A nanobody against an AraC/XylS-type helix-turn-helix protein

The starting design is a 118-residue nanobody directed at an AraC/XylS-type helix-turn-helix domain protein from Methylocystis bryophila. All structures and binding outcomes here come from computation, not measurement.

Target: MARTTSSALPIRPTAVFVRGAYALIEANYQKELSITDISAALEIGPYHLMREFRRHIGIPMQALQSQFRVEFGKKLLRQGLPVAEVSLEAGFADQGHFTKRFREIVGAPAAAYQRNSQGVGA

Starting nanobody: EVQLVESGGGLVQAGGSLRLSCAASGSNSQVLLSRWYRQAPGKQRELVASINLVGIIRYVDSVKGRFTISRDNAENTLYLQMNSLKPEDTAVYYCWDLRLGRRFRDYWGQGTQVTVSS

The predicted pose of the binder on its target:
Amino acid sequence: MARTTSSALPIRPTAVFVRGAYALIEANYQKELSITDISAALEIGPYHLMREFRRHIGIPMQALQSQFRVEFGKKLLRQGLPVAEVSLEAGFADQGHFTKRFREIVGAPAAAYQRNSQGVGA
Amino acid sequence: EVQLVESGGGLVQAGGSLRLSCAASGSNSQVLLSRWYRQAPGKQRELVASINLVGIIRYVDSVKGRFTISRDNAENTLYLQMNSLKPEDTAVYYCWDLRLGRRFRDYWGQGTQVTVSS
């Protein structure tokens, strides 16, 4: 089990639920998964979860989810899928949210990234 | 759709033991939080025990040390081991899951009767 170790090394309770939240986001980033849902599943207050997650992981939970979604979106864009379809497949509510997050994380608009992926040399 | 089915209820003398099971069938969804609730006649449904996705377990004070919640993920089954049963434990016991399939959904079992005679 995630909490149980064979050595007597203690796992701090804060680290346990942060790792749980991280694992949940990593496995389910495409789905409708809110901080309220994650905090309910871990039985911890949402403010406490957000603070400890940022402290341990270095970025907010929503930013981590966006990173996973955008990385998946990059794969789909390289396959030639239209931006609107990519946004929904990656789990964004709409294309506007996707394009905004994509530019923030990647540094270029999604359409420009897609065009460049067709001829990008090494 | 997930369907939860409780079993293991029945009539037992005070001081006895029962083991409740809650088997889940249907789609393969991730269990995030599982709970046992109980409802005695004329009372509101109350939380008895819970176990979450990272293994943290909680009990209501009246059952601590007597009841043990556990989950077998391979069998998709939640358990409640009830020892040192008292007449005040008499209730219908319900299992409850919070699961993530396409979205978050909670599911209730139909309940199983536990009767503890004095």
């Amino acid at each position: 089990m995630a909490r149980t170790t064979s050595s007597a090394l203690p796992i701090r309770p804060t680290a346990v639920f942060v790792r749980g939240a991280y694992a949940l986001i990593e496995a389910n980033y495409q789905k409708e998964l809110s901080i309220t849902d994650i905090s309910a599943a871990l039985e911890i207050g949402p403010y406490h979860l957000m603070r400890e997650f940022r402290r341990h992981i270095g970025i907010p939970m929503q930013a981590l989810q966006s990173q996973f979604r955008v990385e998946f979106g990059k794969k789909l864009l390289r396959q030639g899928l239209p931006v609107a379809e990519v946004s929904l497949e990656a789990g964004f509510a709409d294309q506007g949210h996707f394009t905004k997050r994509f530019r923030e994380i990647v540094g270029a608009p999604a359409a420009a990234y897609q065009r460049n992926s067709q001829g990008v040399g090494a | 759709e997930v369907q939860l089915v409780e079993s293991g209820g029945g009539l037992v003398q005070a001081g006895g033991s029962l083991r409740l099971s809650c088997a889940a069938s249907g789609s393969n969804s991730q269990v995030l939080l599982s709970r046992w609730y109980r409802q005695a006649p004329g009372k509101q449904r109350e939380l008895v025990a819970s176990i979450n996705l990272v293994g943290i377990i909680r009990y209501v004070d009246s059952v601590k040390g007597r009841f043990t919640i556990s989950r077998d993920n391979a069998e998709n089954t939640l358990y409640l081991q009830m020892n040192s049963l008292k007449p005040e434990d008499t209730a219908v016991y319900y299992c409850w899951d919070l699961r993530l399939g396409r979205r978050f959904r909670d599911y209730w079992g139909q309940g199983t009767q536990v009767t503890v005679s004095s």

Numbering runs sequentially along each chain, with no antibody scheme. CDR1's Leu32 rests on target Ala41, while the nanobody's Leu33, Arg35 and Ser50 gather around target Glu43. CDR2 covers target Val16, Leu24, Ala41 and Leu42, and CDR3 reaches target Asn28, Lys31, Leu33, Asp37 and Ala41. Mutated residues are always the nanobody's, and the residues they touch are the target's.

1. What does G101S+R102W do in CDR3, where Gly101 hydrogen-bonds through its backbone to target Lys31 and Arg102 grazes that lysine? Prediction: The mutant ranks far worse, with no reliable pose. The loop may need glycine's flexibility or lack room for tryptophan.

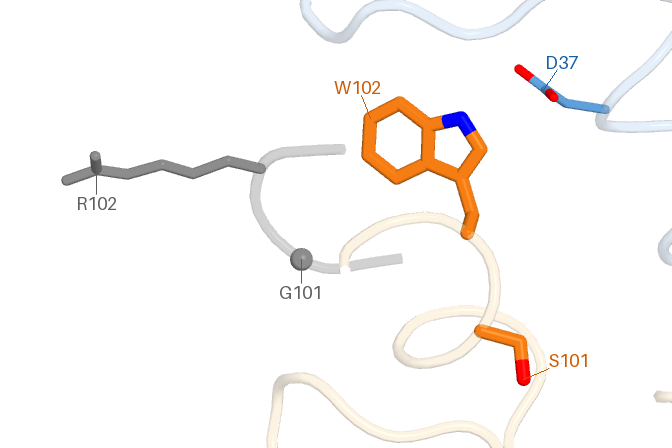
G101S+R102W overlaid on the starting pose near target Asp37, with old side chains gray, new ones orange and target residues blue. In every panel, a dashed line is a polar contact in that particular model; some don't hold up in repeat predictions, and the text doesn't count them.

2. How does I56W+L100T+G101E+F104Y fare? Ile56 brushes target Glu43, Leu100 lies against Asn28 and Lys31, Gly101 bonds to Lys31, and Phe104 covers target Leu33 and Asp37. Prediction: Predicted affinity falls sharply, and placement becomes uncertain. More polar side chains may spoil CDR3's packing, though no mutation is isolated.

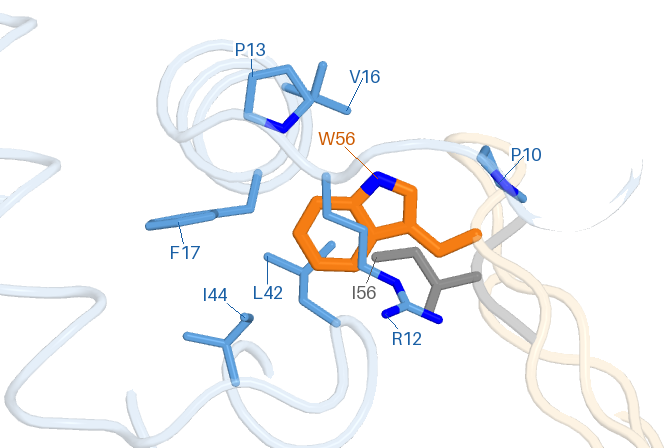
I56W with target Pro13, Val16, Phe17 and Leu42.

3. Gln30 of CDR1 only skims target Leu24 and Asn28, so does Q30E matter? Prediction: It is predicted to impair binding, leaving no dependable pose. Glutamate has nearly glutamine's shape, which suggests that negative charge is unwelcome beside the nonpolar Leu24.

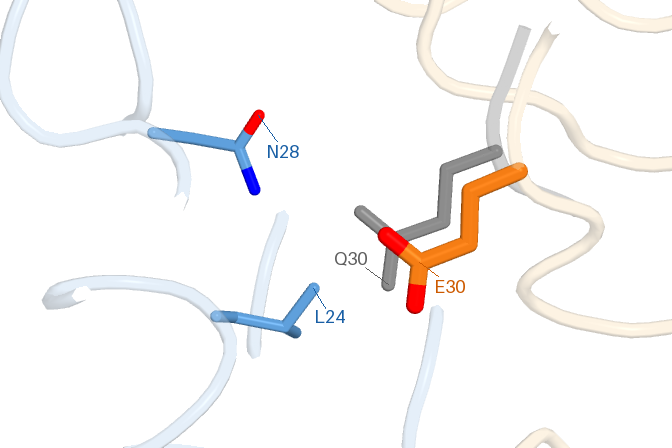
Q30E with target Leu24 and Asn28.

4. Leu32 and CDR3's Leu98 both rest on target Ala41. What follows from L32M+L98E? Prediction: The mutant ranks much worse and cannot be placed with confidence. Burying a carboxylate against alanine's methyl group is probably costly, although methionine may contribute.

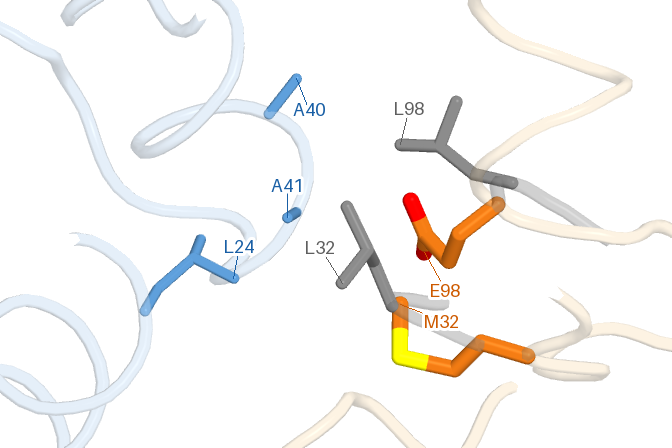
L32M+L98E overlaid on the starting pose, with target Leu24, Ala40 and Ala41.

5. What about Q30R+L53E+I56Y+G101H? CDR2's Leu53 sits against target Leu24, Ala41 and Leu42, Gln30 and Ile56 make glancing contacts, and Gly101 bonds to Lys31. Prediction: These mutations are predicted to diminish binding greatly, and no clear pose emerges. Glutamate in the hydrophobic patch is one plausible cause.

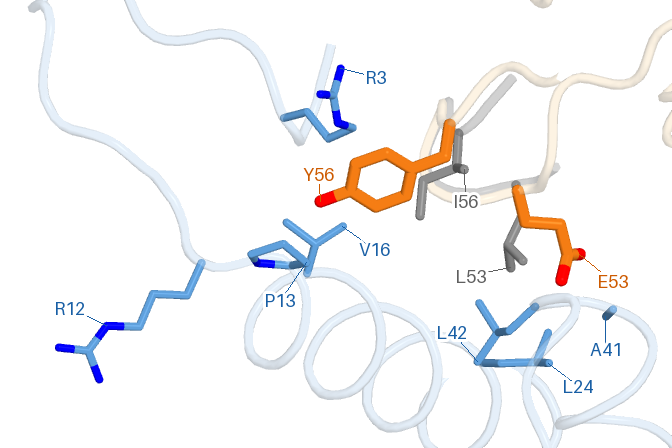
L53E+I56Y overlaid on the starting pose, with target Val16, Leu24, Ala41 and Leu42.

6. Val54 meets target Val16 and Leu42, and Phe104 meets target Leu33 and Asp37. How does V54W+F104K compare? Prediction: It ranks far worse, without a trustworthy pose. Tryptophan may be too bulky, and lysine gives up an aromatic packing surface even if Asp37 could attract it.

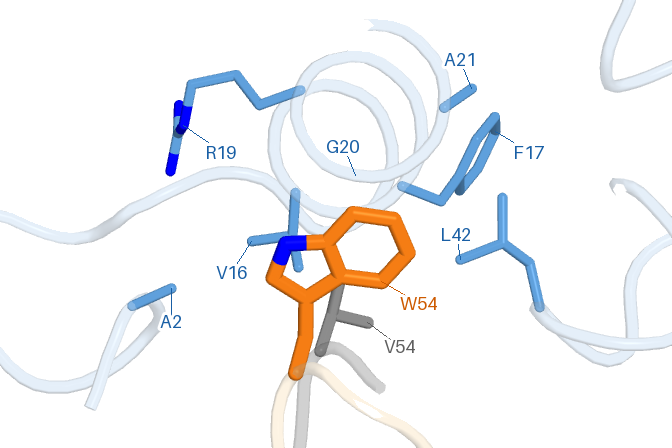
V54W overlaid on the starting pose, with target Val16, Phe17, Gly20 and Leu42.

7. Gly55 in CDR2 has no lasting contact with the target. What does G55Y do? Prediction: It is predicted to improve binding and becomes the current lead. Tyr55 makes no lasting contact either, while the nanobody's Asn52 now leans on target Glu43 and its Leu53 loses Ala41. The contacts do not explain the gain; altered loop shape might.

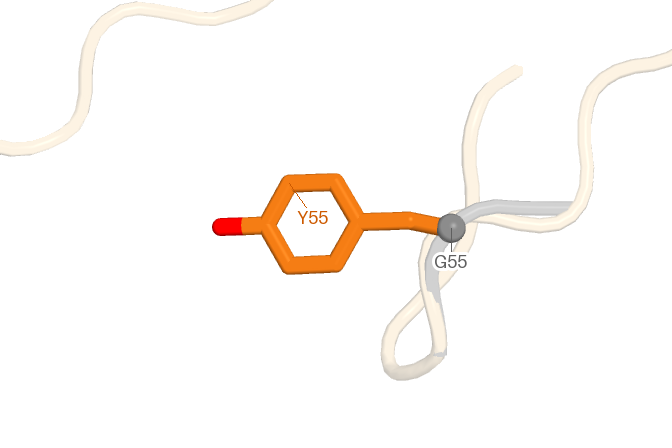
G55Y, with no target residue close enough to draw.

8. How does the current lead respond to L32S+L33Y+L53I+R103L? The leucines touch, in turn, target Ala41, Glu43, and Leu24 with Leu42; Arg103 has no regular partner. Prediction: Predicted affinity falls steeply, and the pose is unresolved. Reshaping neighboring packing residues together may disrupt their fit.

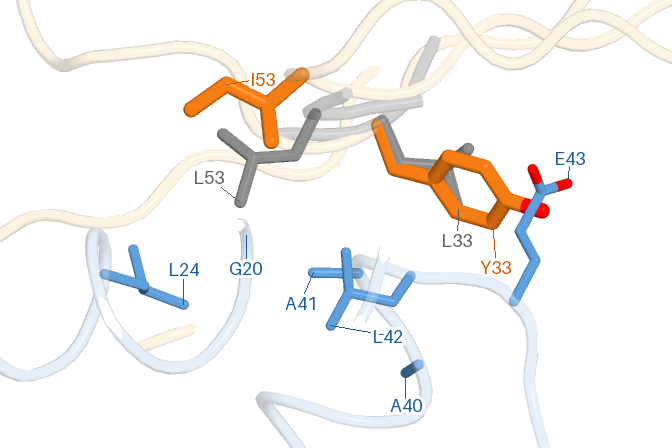
L33Y+L53I overlaid on the lead's pose, with target Leu24, Ala41, Leu42 and Glu43.

9. Asn52 hydrogen-bonds to target Glu43 and the Leu42 backbone, while Phe104 covers target Leu33 and Asp37. What comes of N52E+F104Y? Prediction: The pair ranks far worse, with no reliable placement. Glutamate cannot donate asparagine's side-chain hydrogen bonds and probably repels Glu43; tyrosine's share is unknown.

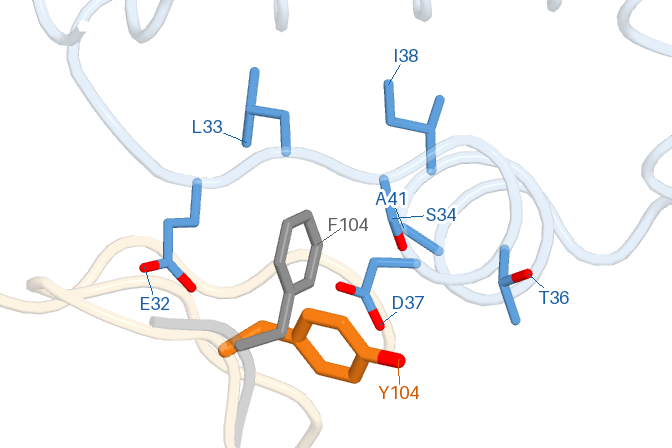
F104Y overlaid on the lead's pose, with target Leu33, Asp37 and Ile38.

10. What happens with L100V+G101R+R102M+R103F? Leu100 contacts target Asn28, Lys31 and Leu33, Gly101 bonds to Lys31, Arg102 grazes it, and Arg103 is free. Prediction: The set is predicted to impair binding severely, and the pose is uncertain. Valine's shorter reach or arginine's charge beside Lys31 could be responsible.

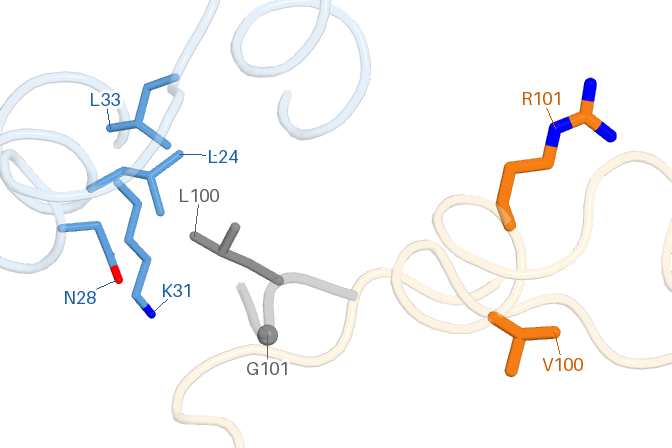
L100V+G101R overlaid on the lead's pose, with target Asn28, Lys31 and Leu33.

11. Where does L33R+R58V+G101E+R102K rank? The nanobody's Leu33 rests on target Glu43, which Arg58 brushes; Gly101 bonds to Lys31, and Arg102 skims it. Prediction: It ranks far worse. Arg33 forms a salt bridge with Glu43 and a hydrogen bond to the Ala40 backbone, but the pose shifts and the nanobody's Ser50 loses its Glu43 bond. Val58 and Lys102 make no stable contact, and Glu101 only grazes Lys31. The new bridge apparently cannot offset the other changes.

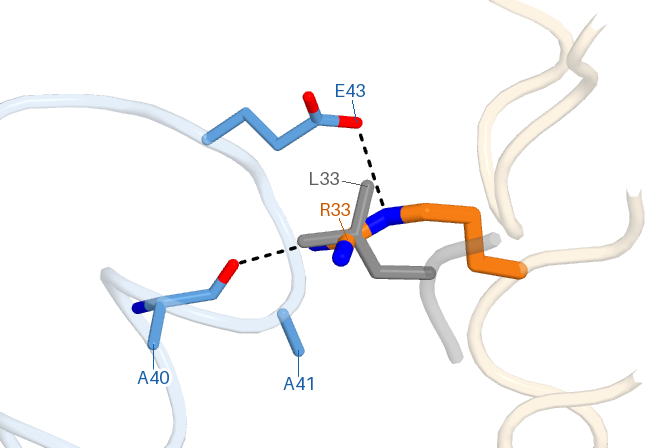
L33R with target Ala40, Ala41 and Glu43.

12. What is the effect of Q30E+L32S+I57L+L98R? Gln30 skims target Leu24 and Asn28, Leu32 touches Ala41, Ile57 has no partner, and Leu98 covers Ala40 and Ala41. Prediction: Predicted affinity falls. Ser32 only brushes Ala41, and Arg98 only brushes Asp37 and Ala40. The nanobody's Leu33 and Leu53 gain contacts with Ala41, but these seem not to replace the lost hydrophobic cover.

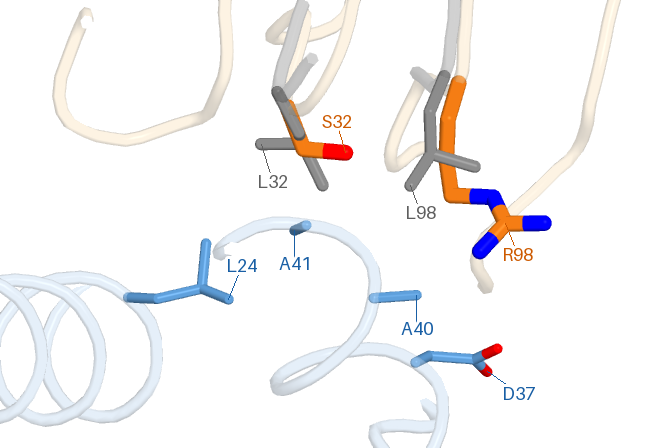
L32S+L98R with target Leu24, Asp37, Ala40 and Ala41.

13. How does Q30R+V54I+I57K+R105G do? Gln30 skims target Leu24 and Asn28, Val54 meets Val16 and Leu42, and Ile57 and Arg105 lack steady partners. Prediction: The mutant ranks much worse and has no dependable pose. Charge near Leu24 or a looser CDR3 might be the cause, but the effects cannot be separated.

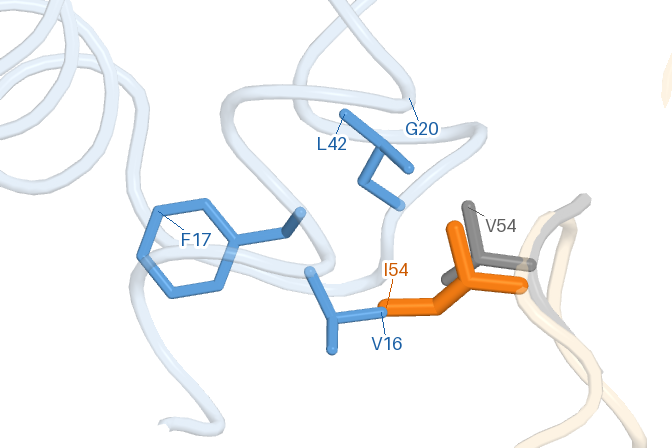
V54I overlaid on the lead's pose, with target Val16, Phe17, Gly20 and Leu42.

14. And V54I+L98F, with Val54 against target Val16 and Leu42, and Leu98 against Ala40 and Ala41? Prediction: This pair is predicted to boost binding and becomes the current lead. Ile54 also reaches Phe17, Phe98 lies on Asp37 and Ala41, and the nanobody's Leu53 regains Ala41, though its Asn52 stops packing against Glu43. Slightly larger nonpolar side chains probably fill the interface better; neither earns the credit alone.

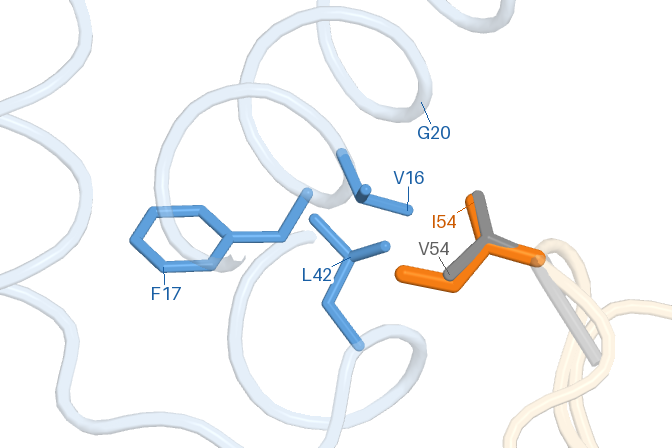
V54I with target Val16, Phe17, Gly20 and Leu42.

15. What does L32I+I54V+R58S+L100E bring? Leu32 touches target Ala41, Ile54 meets Val16, Phe17 and Leu42, Arg58 lies against Glu43, and Leu100 against Asn28 and Lys31. Prediction: Predicted affinity falls sharply, with no clear pose. Removing positive charge near Glu43 and replacing a packed leucine with glutamate may both cost.

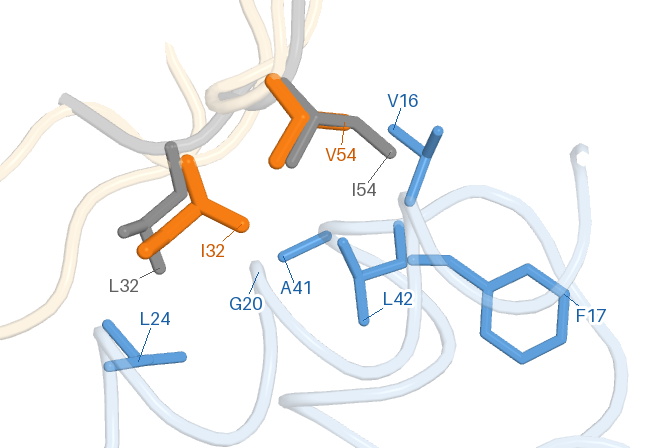
L32I+I54V overlaid on the lead's pose, with target Val16, Phe17, Ala41 and Leu42.

16. How does S29F+Q30L+L32V+D106S compare? Ser29 and Asp106 have no lasting contacts, Gln30 skims target Leu24 and Asn28, and Leu32 touches Ala41. Prediction: It ranks better and becomes the current lead. The mutated positions keep the same contacts, but the nanobody's Arg35 bridges to Glu43, and its Asn52 packs against Glu43 and bonds to the Leu42 backbone. The benefit may be indirect, through how the loops sit.

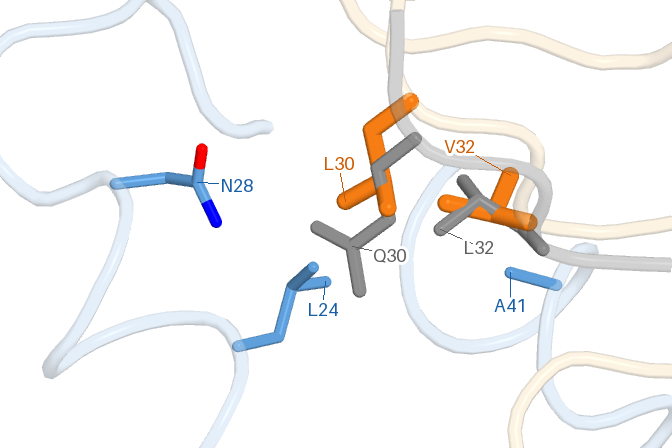
Q30L+L32V with target Leu24, Asn28 and Ala41.

17. What results from V32L+I54V+F98Y+R105S? Val32 touches target Ala41, Ile54 meets Val16, Phe17 and Leu42, Phe98 covers Asp37 and Ala41, and Arg105 is free. Prediction: The mutant is predicted to diminish binding. Leu32 and Val54 keep the same partners, so reaching Phe17 does not require isoleucine, and Tyr98 hydrogen-bonds to Asp37. However, the nanobody's Arg102 loses a backbone bond and its Arg103 a salt bridge, both with target Glu32, which may outweigh the new bond.

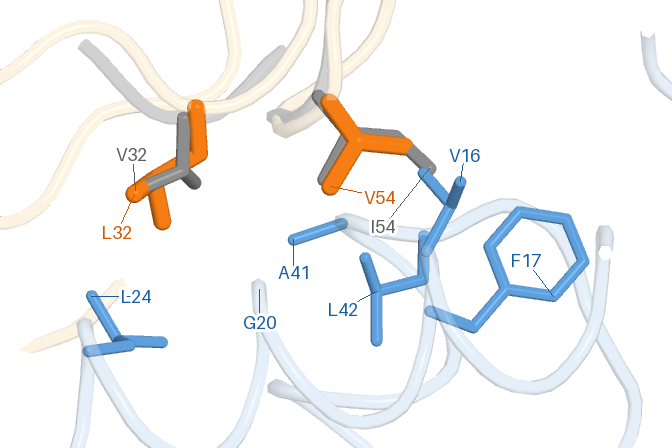
V32L+I54V with target Val16, Phe17, Ala41 and Leu42.

18. How does L30V+V32F+N52I+R103L fare? Leu30 skims target Leu24 and Asn28, Val32 touches Ala41, Asn52 bonds to Leu42 and Glu43, and Arg103 pairs with Glu32. Prediction: It ranks far worse and cannot be reliably placed. Nonpolar side chains cannot maintain those polar links, and phenylalanine may crowd Ala41.

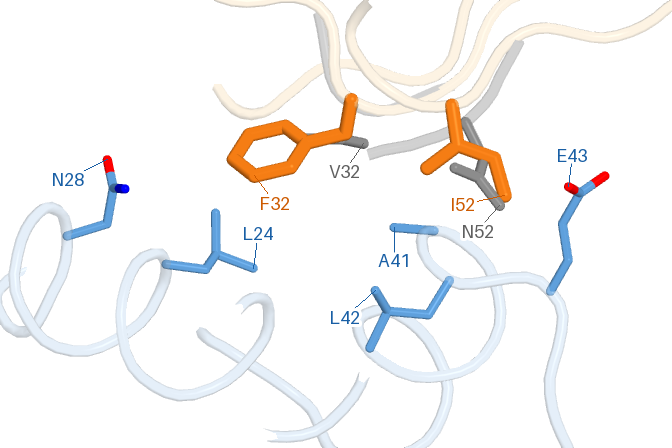
V32F+N52I overlaid on the lead's pose, with target Ala41, Leu42 and Glu43.

The best design overall is mutant 16, carrying S29F+Q30L+L32V+V54I+G55Y+L98F+D106S. It ranks far better than the start, and its interface is predicted with confidence.

Final nanobody: EVQLVESGGGLVQAGGSLRLSCAASGSNFLVVLSRWYRQAPGKQRELVASINLIYIIRYVDSVKGRFTISRDNAENTLYLQMNSLKPEDTAVYYCWDFRLGRRFRSYWGQGTQVTVSS

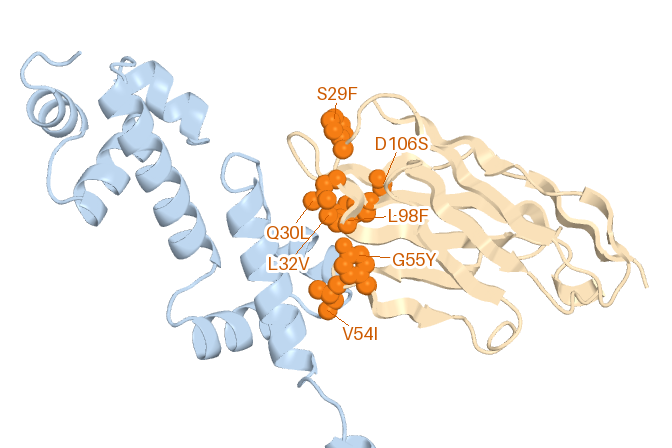
The final complex, target pale blue and nanobody pale orange, with side chains that differ from the start as orange spheres.

What does this target want? The predictions favor nonpolar cover for its helices: nanobody Leu53 and Ile54 over Val16, Phe17, Leu24 and Leu42, and Val32 and Phe98 over Ala41. In CDR3, they favor keeping Leu100 against target Asn28, Lys31 and Leu33, and Phe104 against target Leu24, Leu33, Asp37 and Ile38.

The target's glutamates call for positive charges and hydrogen-bond donors: nanobody Arg35, Ser50, Asn52 and Arg58 around Glu43, and Arg103 with the Arg102 backbone at Glu32. Tyr55 is favored despite having no steady contact.

The predictions argue against charge at nanobody positions 30, 53, 98, 100 and 104, very bulky residues at 32 or 54, and replacing Asn52 or Gly101. Most of these warnings come from combined mutations and remain tentative. An added salt bridge or hydrogen bond is no guarantee of better predicted binding when existing contacts are lost.